# A nanobody against a Caudoviricetes structural protein

The target was a structural protein from an unclassified Caudoviricetes virus, or possibly one domain of it.

Target sequence: MKRIATTNKNNIWYDYLIFKVGDAISHLSRDWINVSGSNSEPNNSSSDWVSTSQNSSSLKETIAATEDQTVIELTTDPDSVEVFINQAYQIEEIDYTYLDGTITMTNTLYEGDIINVRKF

Starting nanobody, numbered sequentially rather than by an antibody scheme: EVQLVESGGGLVQAGGSLRLFCAASGFLSSNTNAAWLRQAPGKRREWVALIESGGTTRYADSVKDRFTISRDNAKNTVSLQMNSLKPEDTAIYFCARKADYRRTLWGQGTQVTVSS

The predicted pose of the binder on its target:
């Protein structure tokens, strides 16, 4: 039984979905646009899809800080990061350093601070 | 409210020099960490030079030995001397000053354009 992609309320790719050219889906931490009307698995090798962004959950982390925290261990090891604390841009080498999946803050965080990390 | 104002940007030929200045529009403790950052078209913002409260300076590899950050605590200004400029140095340059360890003051930026 086939389902039309327009009924996919969570924007999650499944192999049973039916797509039209221009339909969008999220898969493998990326957004994809259908360019063929066929449904292969979205990936960098697929002729059915082109990536529209790297705006996926694997490219971002949101972490609630604990009191006196200085070390933030990411779940992945990106080449570089941008760090925001309570939406305030942090300056690398002044406010933090980054190495191999670990962010080290120059000053302690407070419980309830919201750490947003963009990964590159 | 204290604001930072950058000046000294402009158009310069490759190999030339520019000096940027950063002044505060009100009271700001002179003994704070400061930095210059830049953002080229289509690129992320990046730090290029910083000066710590104790006077220690550090530079991004791409500008090391060409740029010099300095601070005049009496005048409460921060400057960036940029020598041997290259076209890849073309960017909007921002001054940043820590008002305290949690707050950063930013200027609106000054354009530097290096022609080949």
């Amino acid at each position: 039984m086939k389902r039309i992609a327009t009924t996919n309320k969570n924007n999650i790719w499944y192999d049973y979905l039916i797509f039209k050219v221009g339909d969008a889906i999220s898969h493998l931490s990326r957004d994809w646009i259908n360019v063929s009307g066929s449904n292969s698995e979205p990936n960098n090798s697929s002729s059915d899809w082109v990536s529209t962004s790297q705006n996926s959950s694997s490219l971002k982390e949101t972490i609630a800080a604990t009191e006196d925290q200085t070390v933030i261990e990411l779940t992945t090891d990106p080449d570089s990061v941008e760090v925001f604390i309570n939406q305030a841009y942090q300056i690398e080498e002044i406010d933090y350093t980054y190495l191999d999946g670990t962010i080290t803050m120059t000053n302690t965080l407070y419980e309830g601070d919201i750490i947003n990390v963009r990964k590159f | 409210e204290v604001q930072l104002v950058e000046s000294g940007g402009g158009l310069v030929q490759a190999g030339g020099s520019l000096r940027l200045f950063c002044a505060a529009s009100g009271f700001l403790s002179s003994n704070t960490n400061a930095a210059w950052l830049r953002q080229a078209p289509g690129k992320r913002r990046e730090w290029v030079a910083l000066i710590e409260s104790g006077g220690t300076t550090r530079y991004a590899d791409s500008v090391k030995d060409r740029f010099t950050i300095s601070r005049d605590n009496a005048k409460n200004t921060v400057s960036l001397q940029m020598n041997s400029l290259k076209p890849e140095d073309t960017a909007i340059y921002f001054c940043a000053r820590k008002a305290d360890y949690r707050r950063t003051l930013w200027g609106q930026g000054t354009q530097v354009t290096v022609s080949s």

All structures and binding effects described here were inferred by computation, and none was observed experimentally.

## CDR2 and CDR3 at the target surface

The first mutant, p.Arg58Lys in CDR2, was a predicted improvement on the starting design. The binder's arginine had lain against target Glu93, forming a salt bridge and a hydrogen bond to its backbone. Lysine kept only the salt bridge, so the contacts did not explain the gain. This mutant became the parent, the design on which further mutations were made.

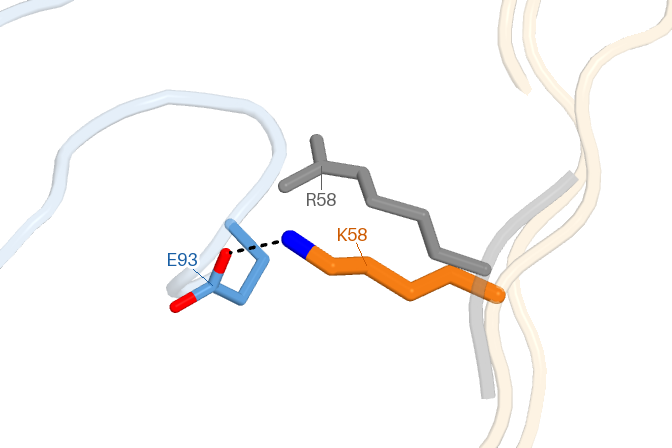
The p.Arg58Lys site beside target Glu93, with the old side chain in gray, the new one in orange and target residues in blue. In every panel, a dashed line is a polar contact in that particular model; some don't hold up in repeat predictions, and the text doesn't count them.

When p.Tyr101Arg was introduced in CDR3, the model predicted much looser binding. The tyrosine had rested on target Asn107, whereas the mutant could not be placed reliably on the target at all. That one contact offered little explanation for so large an effect, and the parent was kept.

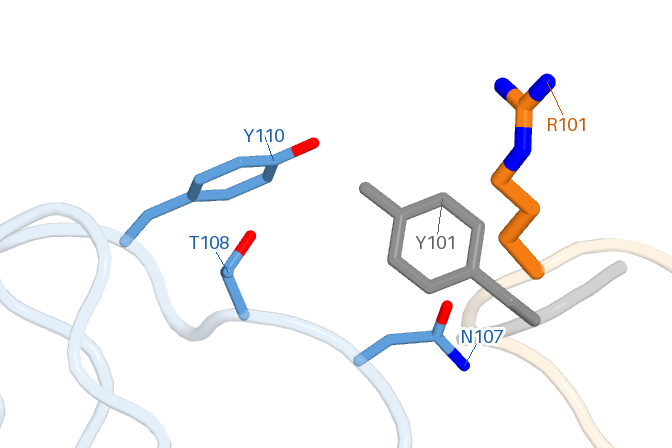
The p.Tyr101Arg mutant laid onto the parent's pose, near target Asn107, Thr108 and Tyr110.

With p.Leu50Asn in CDR2 plus p.Lys98Asp and p.Arg102Trp in CDR3, the modelled interaction was severely undermined. In the parent, Leu50 had packed against target Glu93 and Ile94. Lys98 had touched target Ile94 and paired with Asp95, while Arg102 had lain on target Tyr110 and paired with Asp113. The mutant had no dependable pose. Removing two positive charges from an acidic surface, and replacing one with a negative charge, was a plausible cause, though no single mutation could be blamed.

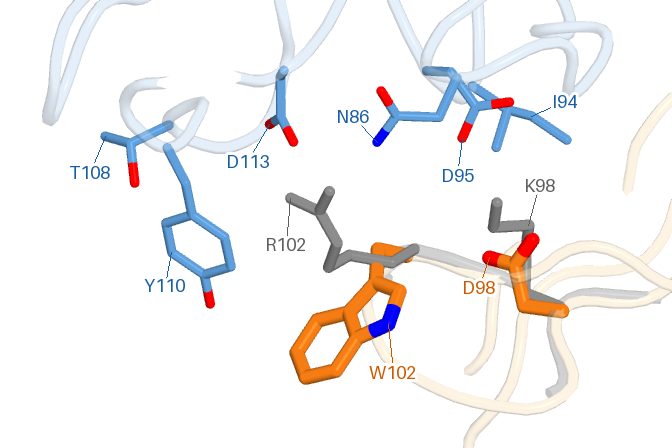
The p.Arg102Trp and p.Lys98Asp sites laid onto the parent's pose, near target Ile94, Asp95, Tyr110 and Asp113.

The predicted effect of p.Tyr101Glu was a large reduction in binding. The tyrosine's contact with target Asn107 gave way to an uncertain pose. A carboxylate may have been unwelcome on a loop that approached target Asp95 and Asp113, although charge repulsion would not have explained the earlier result with arginine.

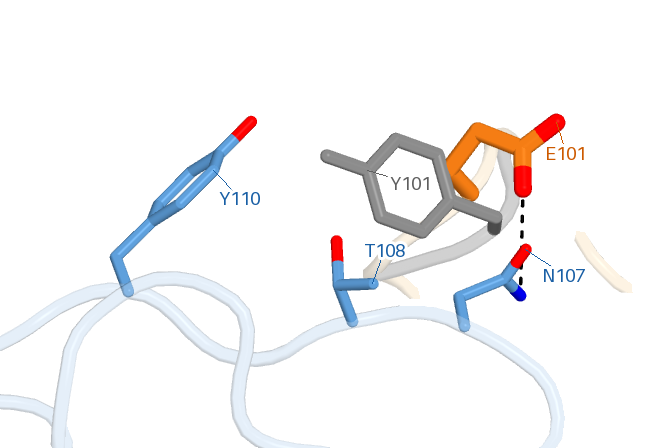
The p.Tyr101Glu site with target Asn107, Thr108 and Tyr110.

## CDR1 and its partner loops

The mutant combining p.Thr32Asn and p.Asn33Ser in CDR1 with p.Tyr101Phe in CDR3 was predicted to be a better binder. Binder position 32 made no consistent contact before or after. Ser33 sat against target Ile94 as the asparagine had, and Phe101 took the tyrosine's place on target Asn107. These unchanged contacts gave no reason to credit any one mutation, and all three passed into the new parent.

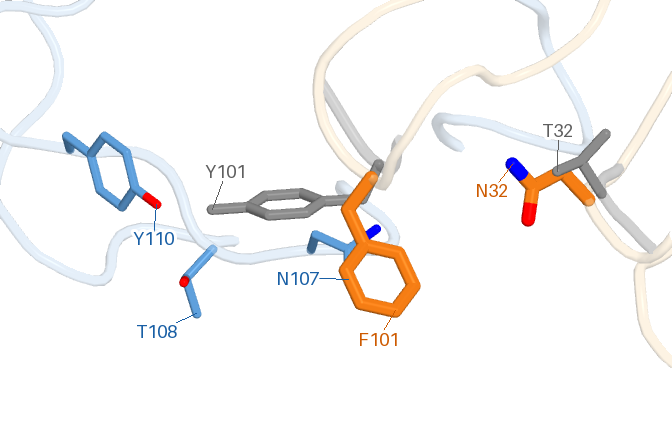
The p.Tyr101Phe and p.Thr32Asn sites, shown with target Asn107, Thr108 and Tyr110.

Next came p.Phe101Arg, with essentially no predicted change from the parent. Arginine preserved the phenylalanine's packing on target Asn107 and added a hydrogen bond involving the backbone. The same residue had been very damaging in the earlier parent, which suggested that tolerance here depended on the rest of the binder. Phe101 stayed.

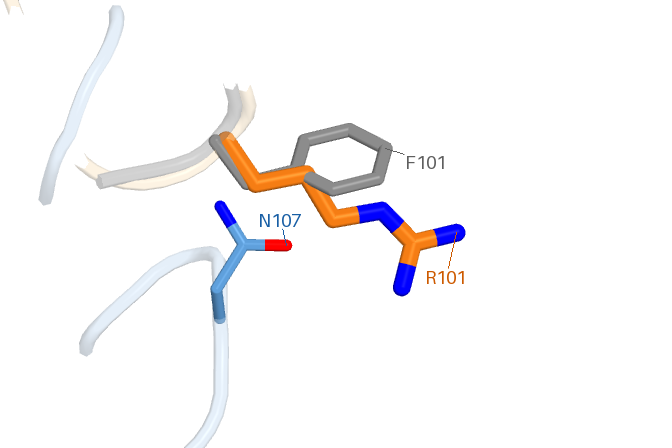
The p.Phe101Arg site beside target Asn107.

Introducing p.Ala34Asn in CDR1 loosened the predicted binding. Both side chains only grazed target Ile94, so the contacts did not account for the loss. The larger, polar asparagine may have fitted less well within the nanobody itself, and alanine was retained.

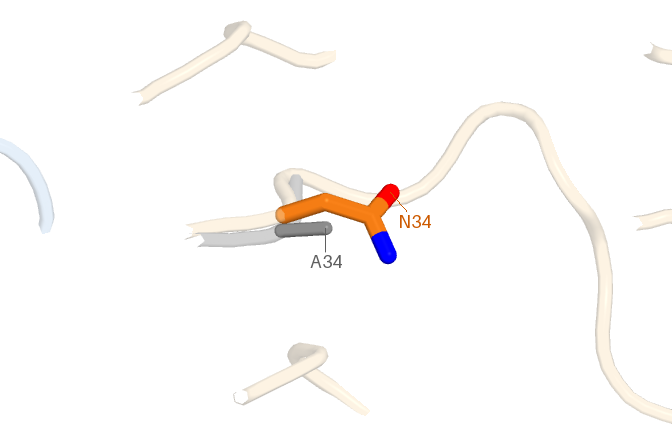
The p.Ala34Asn site, with no target residue close enough to be drawn.

As a result of p.Ser33Gly, the computed interaction was weakened. The binder's serine had touched target Ile94, but glycine, lacking a side chain, made no lasting contact. Since asparagine had also reached Ile94, the position seemed to benefit from at least a small side chain. Glycine may also have made CDR1 more flexible.

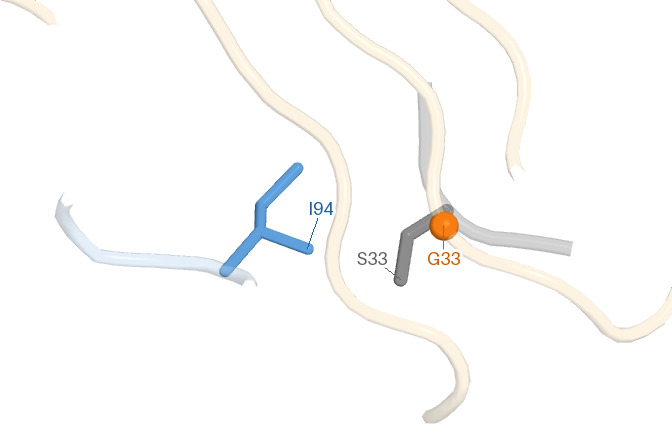
The p.Ser33Gly site beside target Ile94.

The joint effect of p.Leu50Asn, p.Lys98Asp and p.Phe101Tyr was a steep drop in predicted binding. The parent's residues had contacted target Glu93, Ile94, Asp95 and Asn107, but the mutant found no convincing placement. This time binder Arg102 was intact, and Tyr101 had been compatible with earlier poses. Suspicion therefore fell on the two mutations shared with the earlier triple mutant, which put a polar amide by target Ile94 and an acid by target Asp95. Their effects were never separated.

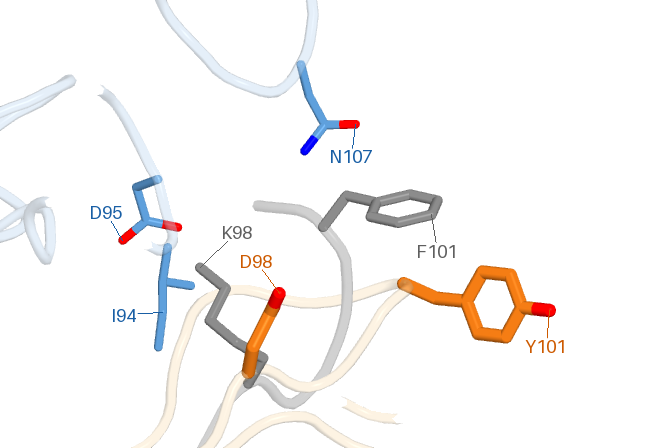
The p.Phe101Tyr and p.Lys98Asp sites laid onto the parent's pose, near target Ile94, Asp95 and Asn107.

## Along CDR3

The p.Ala96Gln mutant, altered at the base of CDR3, was modelled as a badly impaired binder. Alanine had only brushed target Ile91, yet with glutamine the pose could no longer be trusted. There was probably little room for a long polar side chain beside target Tyr89 and Ile91, which the binder's framework covered.

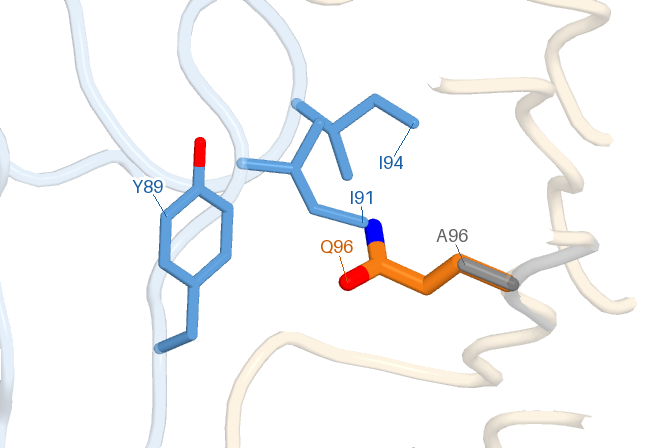
The p.Ala96Gln mutant laid onto the parent's pose, near target Tyr89, Ile91 and Ile94.

For p.Phe101Thr, the prediction was about level with the parent. The small, branched threonine met target Asn107 as the phenyl ring had. Together with the neutral arginine result, this implied that the position did not need an aromatic ring in this background. The parent kept Phe101.

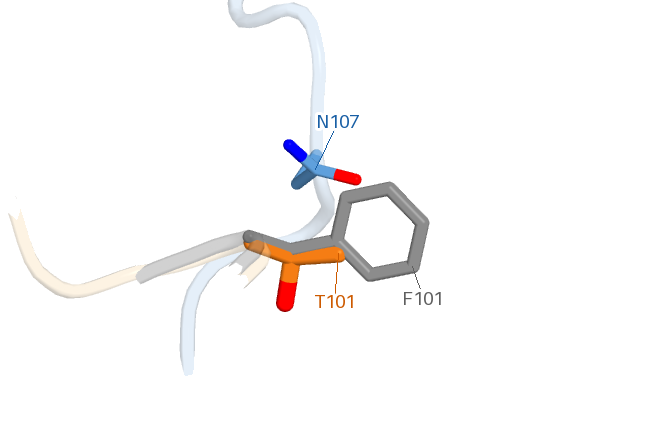
The p.Phe101Thr site beside target Asn107, with the parent laid onto the mutant's pose.

Once p.Arg102Gly was introduced, the expected binding was looser. Glycine gave up both the arginine's packing on target Tyr110 and its salt bridge to target Asp113. The neighbouring Phe101 also lost touch with target Asn107. The arginine, able to lie against a ring while reaching an acid, therefore appeared to hold this part of the loop on the target, and it was retained.

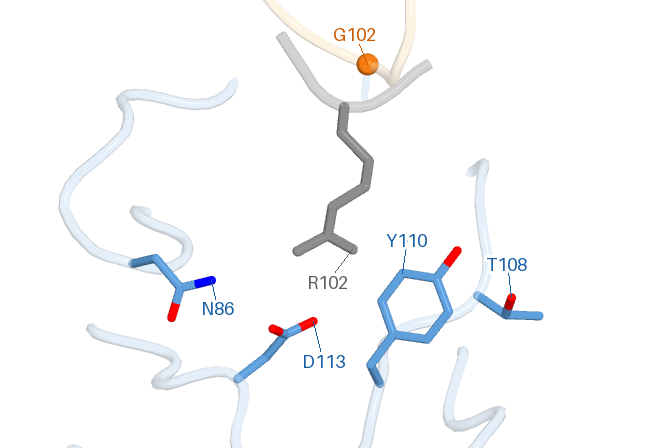
The p.Arg102Gly site with target Asn86, Thr108, Tyr110 and Asp113.

## CDR2 over target Glu93 and Ile94

With p.Glu52Tyr in CDR2, the predicted interaction was reinforced. The binder's glutamate had made only glancing contact with target Glu93, a like charge. Tyrosine packed against both Glu93 and Ile94 and hydrogen-bonded to the Glu93 backbone, and the pose shifted. Relief of repulsion and the new contacts probably both helped. This mutant became the parent.

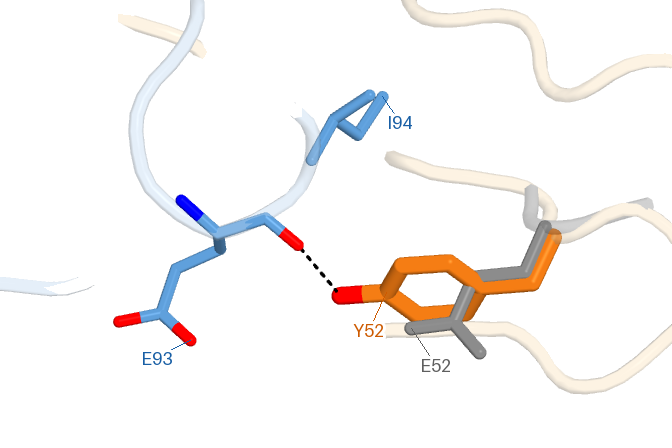
The p.Glu52Tyr site with target Glu93 and Ile94.

Together, p.Tyr52Phe, p.Lys58Arg and p.Phe101Tyr reduced predicted binding relative to that parent. Phe52 still covered target Glu93 and Ile94 but, without the hydroxyl, lost the backbone hydrogen bond. Arg58 kept the salt bridge to target Glu93. Tyr101 stayed on target Asn107 and added a hydrogen bond to Tyr110, while framework Arg44 gained one to the backbone of target Val81. The missing hydroxyl was a plausible cause, but so was the return to Arg58, which had already compared unfavorably with lysine.

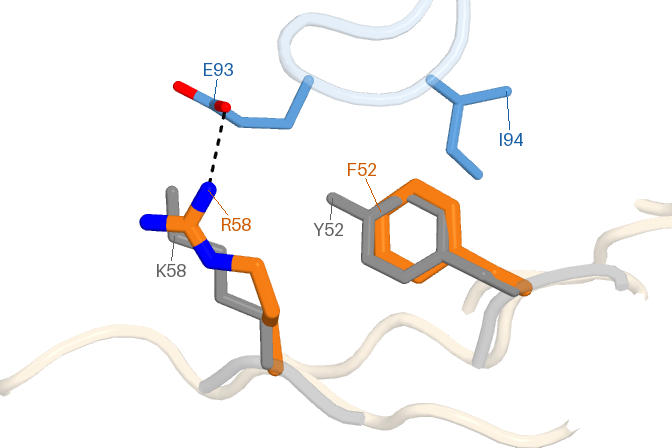
The p.Tyr52Phe and p.Lys58Arg sites with target Glu93 and Ile94.

The p.Leu50Met mutant was judged a weaker binder in the prediction. Methionine contacted target Glu93 and Ile94 as leucine had, while the pose moved and binder Arg44 again bonded to the backbone of target Val81. The contacts alone did not explain the decline. Branched leucine may simply have fitted better than the longer, more flexible methionine.

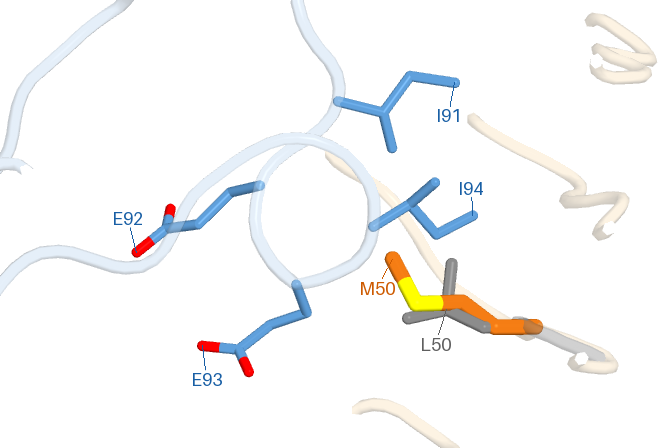
The p.Leu50Met site with target Ile91, Glu92, Glu93 and Ile94.

Combining p.Ser33Phe, p.Tyr52Arg and p.Phe101Tyr produced a large predicted regression. In the parent, Ser33 and Tyr52 had both met target Ile94, Tyr52 had also engaged Glu93, and Phe101 had rested on target Asn107. No reliable arrangement emerged for the mutant. A bulky ring at position 33 may have crowded the site, or arginine may have replaced Tyr52 poorly, but the causes could not be disentangled.

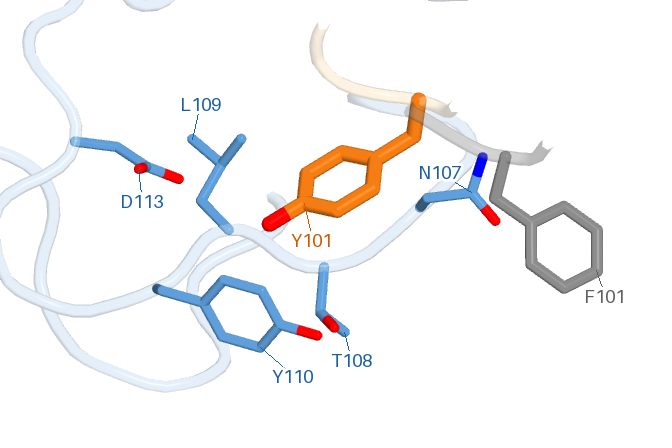
The p.Phe101Tyr site with target Asn107, Thr108, Leu109, Tyr110 and Asp113.

## The whole interface

The best design carried p.Thr32Asn, p.Asn33Ser, p.Glu52Tyr, p.Arg58Lys and p.Tyr101Phe. It was predicted to bind far better than the starting nanobody, and its interface was modelled with confidence.

Final sequence: EVQLVESGGGLVQAGGSLRLFCAASGFLSSNNSAAWLRQAPGKRREWVALIYSGGTTKYADSVKDRFTISRDNAKNTVSLQMNSLKPEDTAIYFCARKADFRRTLWGQGTQVTVSS

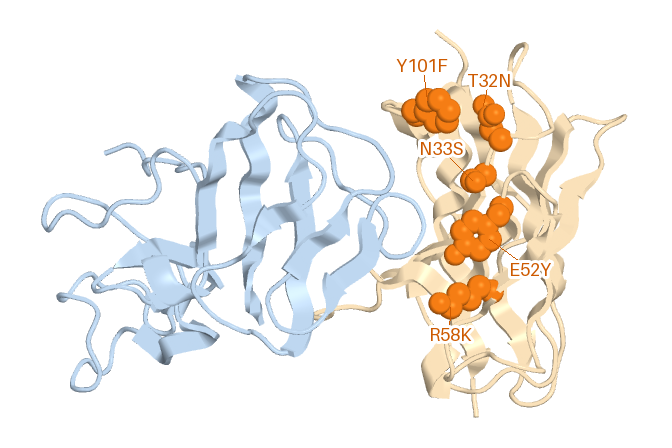
The final complex, with the target in pale blue, the binder in pale orange and side chains that differ from the start as orange spheres.

The predictions favored a binder that covered target Ile94 and met the surrounding acids with positive charges. Binder Lys58 paired with target Glu93, Lys98 with Asp95, and Arg102 with Asp113 while also lying on Tyr110. Around target Ile94, the favored side chains were a small one at binder position 33, a branched hydrophobic leucine at 50, and a tyrosine at 52 that could both pack and hydrogen-bond. Position 101 accepted phenylalanine, threonine or arginine against target Asn107, though its tolerance depended on the background.

The framework supplied the remaining contacts: Arg44 with target Ser80 and Phe120, Arg45 with Tyr89, Trp47 with Glu92 and Glu93, and Trp106 with Tyr89 and Ile91. These binder residues were never varied, so their importance remained untested.

The predictions argued against enlarging the binder's Ala34 or Ala96 with polar side chains, placing glycine at 33 or 102, or using methionine at 50. They also disfavored acids facing this acidic surface, as seen at 52 and 101 and, only in combined mutations, at 98.